# Tuning a nanobody against a DUF6916 protein, swap by swap

The target is a DUF6916 family protein from an uncultured Litoreibacter, possibly a single domain of it: MFDFEPDHFEQIIGQQVLVSDGQNQLTLIVEDVKIRDKGPATSSLGAPATPSGFRQSFSVGLRGPVDPILPDRVCQMELPRFGVHELFISPYSADDAGTYYEIVFA

The starting binder is a 117-residue nanobody: QVQLVESGGGLVQAGGSLRLSCAASGIIIENYIMAWYRQDPGKQRALVARIFINGKTYYDDSVKGRFTISRDNAKNTVHLQMNSLKPEDTAVYYCNAKYRGYVDNYWGQGTQVTVSS

The site spans target strands bearing Asp32, Ser90 to Asp95, Glu102 and Val104, along with neighboring loops. The nanobody starts out meeting it mostly through its CDR2 and CDR3 loops. Numbering runs sequentially along each chain and follows no antibody scheme.

Every structure and outcome here comes from a prediction model, and nothing is measured in the lab. Each round makes one swap in the best binder so far, the incumbent, and compares the two.

## 1. What does Val103Ala do?

Val103, in CDR3, packs against the target's Val104.

Prediction: The variant ranks higher and becomes the incumbent. Alanine keeps the same contact, so a methyl group seems to be enough here, though the contacts don't explain the gain.

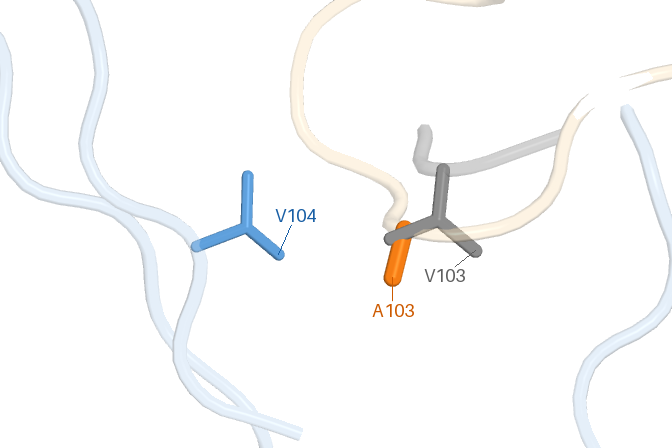
Val103Ala beside target Val104, with the old side chain gray, the new one orange and target residues blue. Here and below, any dashes link polar atoms that lie close in one sampled model; the text follows the consensus of the predictions, so the two can differ.

## 2. How does Ile27Tyr fare?

Ile27, in CDR1, has no consistent contact with the target.

Prediction: The modelled interaction gets weaker, and isoleucine stays. Tyrosine reaches the target's Leu45, but an added contact evidently need not improve a design.

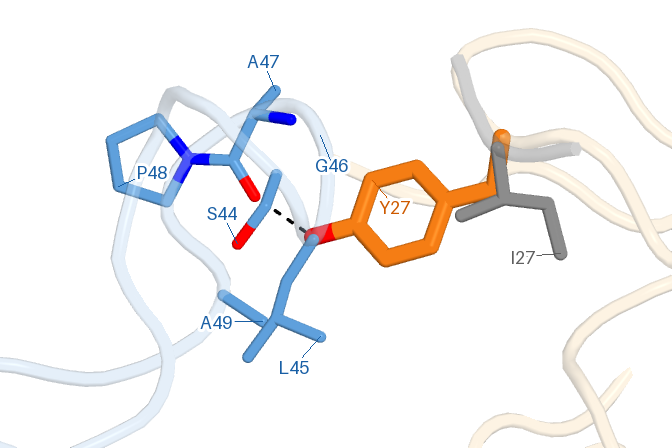
Ile27Tyr with the target stretch from Ser44 to Ala49.

## 3. What follows from Lys98Glu?

Lys98, in CDR3, forms a salt bridge with the target's Glu102.

Prediction: This swap is computed to be highly unfavorable and is dropped. The binder has no reliable placement, probably because an attractive charge pair becomes two acids that repel.

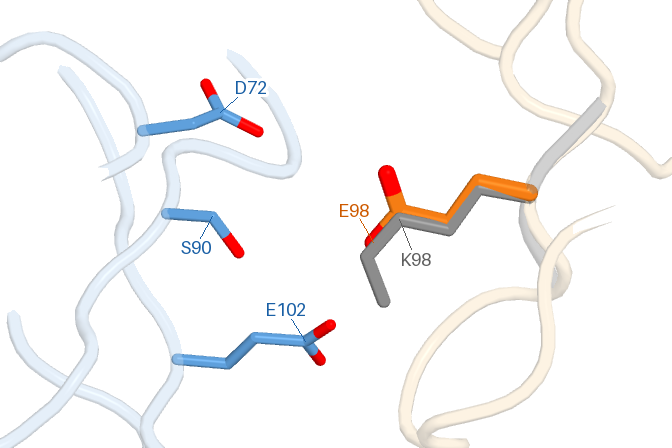
Lys98Glu laid onto the earlier design's pose, with target Asp72, Ser90 and Glu102.

## 4. What about Tyr99Trp?

Tyr99, in CDR3, makes no lasting target contact in this incumbent.

Prediction: The variant ranks far lower, so tyrosine remains. The model cannot settle on a pose. The contacts offer no explanation, although tyrosine may help shape the loop in a way that other side chains cannot.

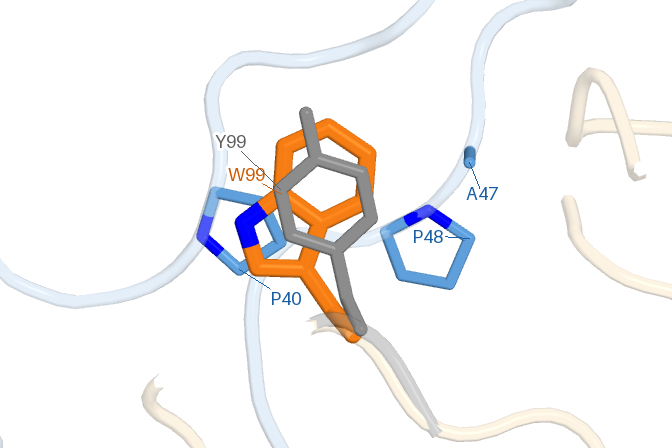
Tyr99Trp near target Pro40, Ala47 and Pro48.

## 5. Where does Gly101Arg lead?

Gly101, in CDR3, hydrogen-bonds through its backbone to the target's Glu102.

Prediction: The design ranks lower and is set aside. In a different pose, arginine forms a salt bridge with target Asp32, hydrogen-bonds to Ser59 and packs against Lys34, Tyr92 and Glu102. The original arrangement may depend on glycine's small size and flexibility.

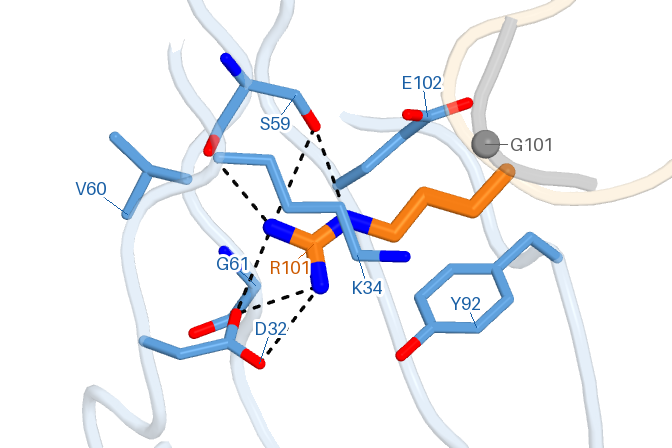
Gly101Arg with the old binder laid onto the new pose, near target Asp32, Lys34, Ser59, Tyr92 and Glu102.

## 6. What is the effect of Arg50Tyr?

Arg50, in CDR2, makes a salt bridge to the target's Asp72.

Prediction: The swap is computed to be unfavorable, and arginine is kept. The pose shifts, with tyrosine hydrogen-bonding to target Asp72 and resting against Ile69 and Pro91. These neutral contacts apparently fail to replace the charge pair.

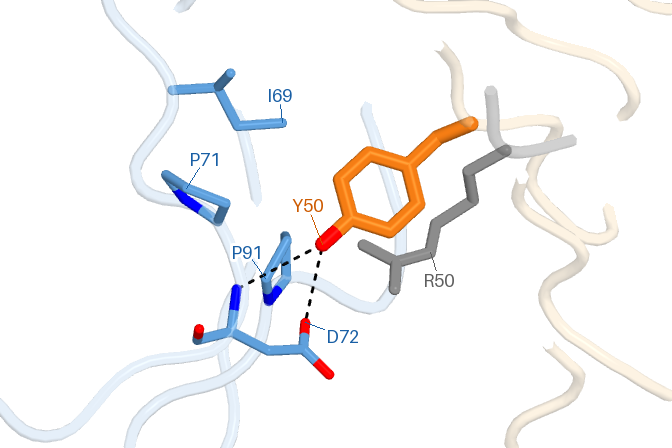
Arg50Tyr among target Ile69, Pro71, Asp72 and Pro91.

## 7. How does Lys56Gly play out?

Lys56, in CDR2, pairs with the target's Asp96 in a salt bridge.

Prediction: The modelled interaction weakens, leaving the incumbent in place. No trustworthy pose emerges. Glycine removes both the charge and the reach of lysine, which likely costs CDR2 an anchor.

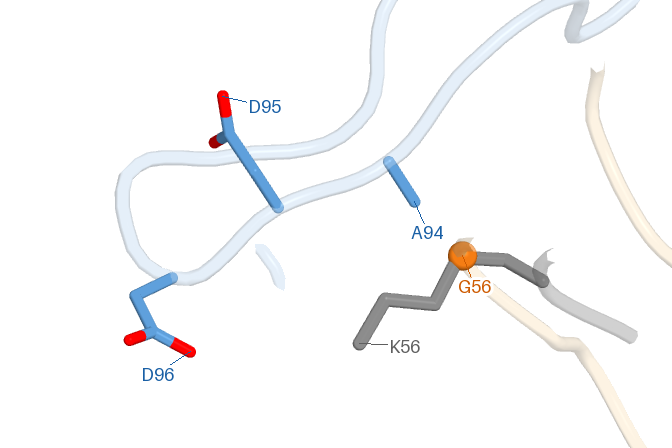
Lys56Gly beside target Ala94, Asp95 and Asp96.

## 8. What comes of Tyr99Glu?

This round trades CDR3's Tyr99, still without a steady target partner, for an acid.

Prediction: The variant ranks lower and is discarded. The pose moves, and glutamate only grazes the target's Glu102. Like charges may contribute, but tryptophan also loses ground here, which suggests that something particular to tyrosine matters.

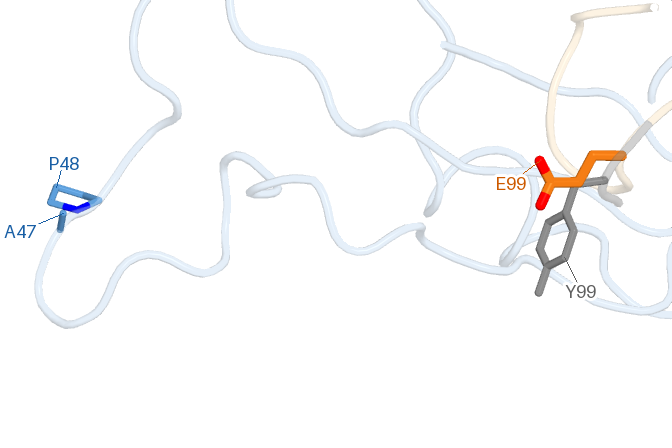
Tyr99Glu near target Ala47 and Pro48.

## 9. What does Asn54Tyr change?

Asn54, in CDR2, hydrogen-bonds to the backbone of the target's Ala94.

Prediction: The modelled interaction gets much weaker, so asparagine stays. The binder's position becomes uncertain. A bulky ring probably cannot fit where a short amide meets the target's main chain.

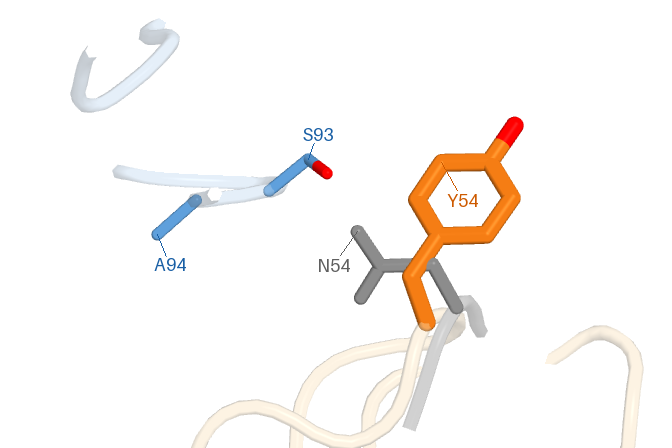
Asn54Tyr next to target Ser93 and Ala94.

## 10. How does Tyr58Met compare?

Tyr58, in CDR2, lies against the target's Ile69.

Prediction: The swap is computed to be favorable, giving a new incumbent that carries Ala103 and Met58. Methionine also packs on target Ile69. Its flexible, nonpolar chain may fit this hydrophobic spot more comfortably than a rigid ring.

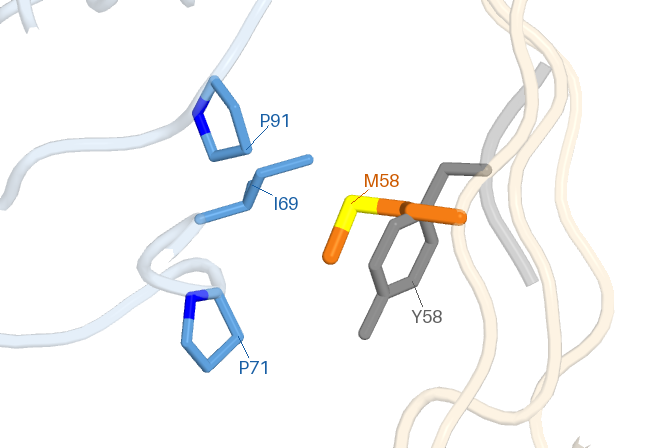
Tyr58Met with target Ile69, Pro71 and Pro91.

## 11. What happens with Ile28Phe?

Ile28, in CDR1, just brushes the target's Pro48.

Prediction: The ranking is essentially unchanged, and the incumbent stands. Phenylalanine finds no regular partner, while binder Arg100 loses its salt bridge to target Asp32. Neither contact appears decisive.

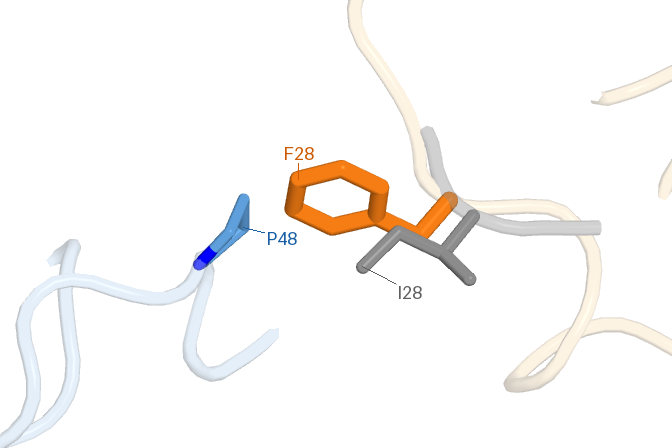
Ile28Phe near target Pro48.

## 12. What about Phe52Val?

Phe52, in CDR2, covers the target strand from Pro91 to Ala94.

Prediction: The design ranks far lower, and phenylalanine is retained. Valine touches target Tyr92 and Ser93 but misses Pro91 and Ala94. A new hydrogen bond from binder Tyr37 to target Asp72 does not compensate, suggesting that the ring's broad coverage is central.

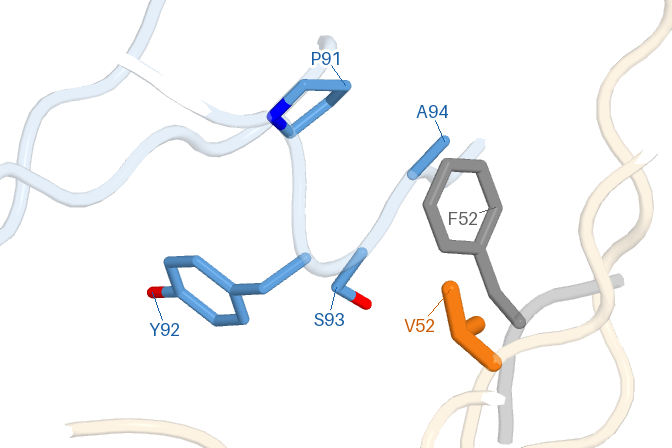
Phe52Val against target Pro91, Tyr92, Ser93 and Ala94.

## 13. Where does Tyr106Met lead?

Tyr106, in CDR3, packs against Pro51 and Phe54 in a target loop.

Prediction: The modelled interaction is weaker, so the swap is dropped. Methionine holds no steady contact and the pose shifts. Binder Tyr99, which in this incumbent rests on target Thr50 and Pro51, loses that packing, and binder Asp104 loses its hydrogen bond to the target's Arg55 backbone. The ring at 106 may help hold the two loops together.

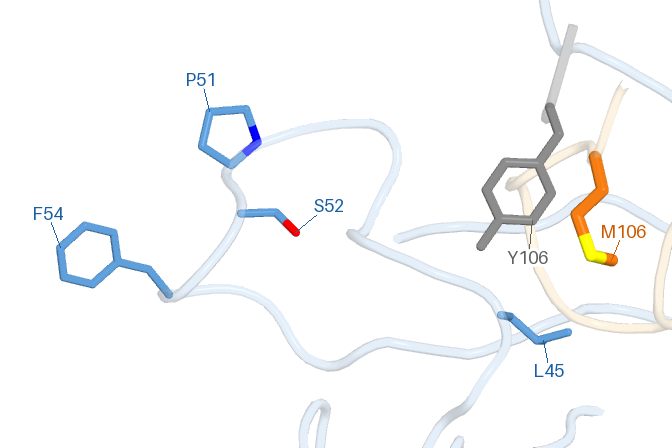
Tyr106Met with target Leu45, Pro51, Ser52 and Phe54.

## 14. What does Lys56Arg do?

In the current incumbent, CDR2's Lys56 makes only glancing contact with the target's Ala94.

Prediction: The variant ranks higher and takes over, adding Arg56 to Ala103 and Met58. Arginine packs along target Ala94 and Asp95 and forms a salt bridge with Asp96. Its longer reach and broad charged tip probably engage this acidic patch more readily.

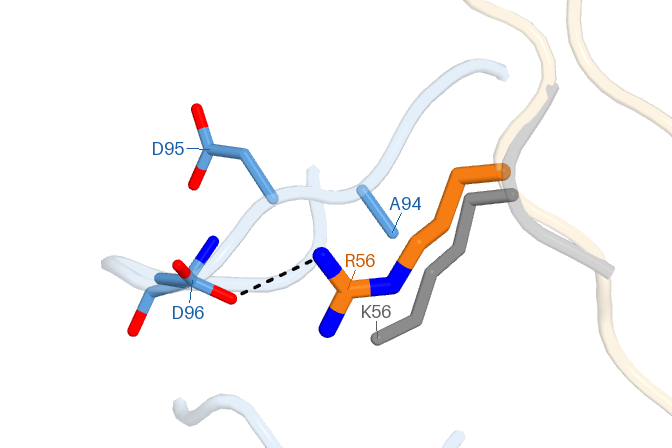
Lys56Arg beside target Ala94, Asp95 and Asp96.

## 15. How does Lys98Arg fare?

CDR3's Lys98 still forms its salt bridge with the target's Glu102.

Prediction: The swap is computed to be unfavorable, and lysine stays. Arginine preserves the bridge, but binder Met58 loses contact with target Pro91. Taken with the glutamate result, this suggests that the position needs both a positive charge and lysine's slimmer shape.

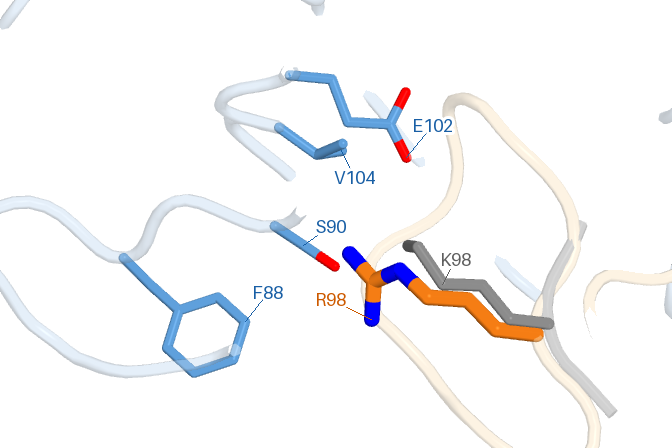
Lys98Arg among target Phe88, Ser90, Glu102 and Val104.

## 16. What follows from Arg56Gly?

Arg56, in CDR2, lies along the target's Ala94 and Asp95 and pairs with Asp96.

Prediction: The design ranks far lower, so arginine remains. Glycine scarcely touches target Ala94. Binder Asn54 gains a hydrogen bond to target Ser93 and binder Tyr102 meets Arg36, but CDR3 loses packing on target Pro51 and a backbone bond to Arg55. As in round 7, removing the long basic side chain seems to unsettle the wider interface.

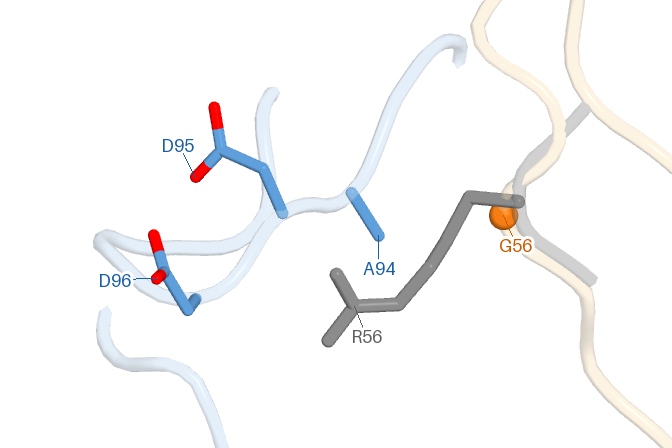
Arg56Gly beside target Ala94, Asp95 and Asp96.

## 17. What is the effect of Tyr102Asp?

The binder's Tyr102, in CDR3, nestles against target Thr50, Pro51, Phe54 and Gln56.

Prediction: The modelled interaction becomes much weaker, and the incumbent holds. Aspartate forms a salt bridge with target Arg36, but the ring's packing disappears. Binder Tyr99 also leaves target Pro51, while Gly101 and Ala103 lose their backbone bonds to target Gln56 and Arg55. The ring likely organizes this part of the interface.

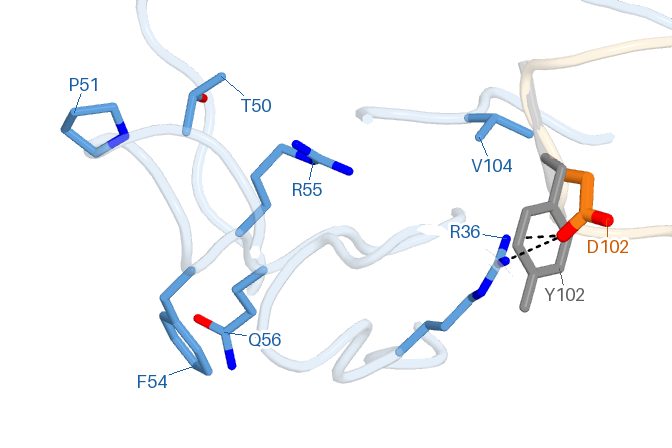
Tyr102Asp with target Arg36, Thr50, Pro51, Phe54, Arg55 and Gln56.

## The design that emerges

The best design overall combines Val103Ala, Tyr58Met and Lys56Arg: QVQLVESGGGLVQAGGSLRLSCAASGIIIENYIMAWYRQDPGKQRALVARIFINGRTMYDDSVKGRFTISRDNAKNTVHLQMNSLKPEDTAVYYCNAKYRGYADNYWGQGTQVTVSS

It ranks far higher than the starting nanobody, and its predicted interface carries moderate confidence.

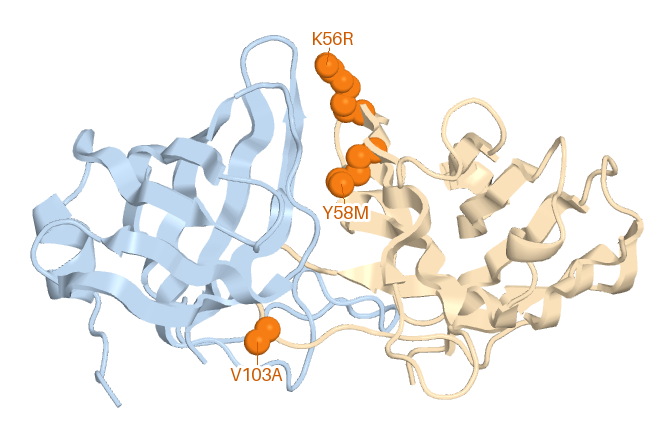
The final complex, with the target pale blue, the binder pale orange and the swapped side chains as orange spheres.

## What this target wants from a binder

The predictions favor positive charges facing the target's acids: Arg50 at Asp72, Arg56 at Asp96 and Lys98 at Glu102. Lysine and arginine are not interchangeable, since arginine ranks higher at 56 and lysine at 98.

They also favor aromatic rings on two target surfaces. Binder Phe52 covers the strand from Pro91 to Ala94, while binder Tyr99, Tyr102 and Tyr106 gather on the loop around Pro51 and Phe54. At binder position 58, flexible methionine suits the target's Ile69 and Pro91.

Compact residues are preferred where the binder makes close hydrogen bonds. In the final model, binder Asn54 meets the backbone of target Ala94, Gly101 bonds to Gln56 and Glu102, and Ala103 pairs backbone to backbone with Arg55.

The predictions argue against adding bulk at those positions, removing the positive charges or replacing those rings, even when the replacement makes new contacts of its own. The larger side chains tried in CDR1 bring no predicted benefit.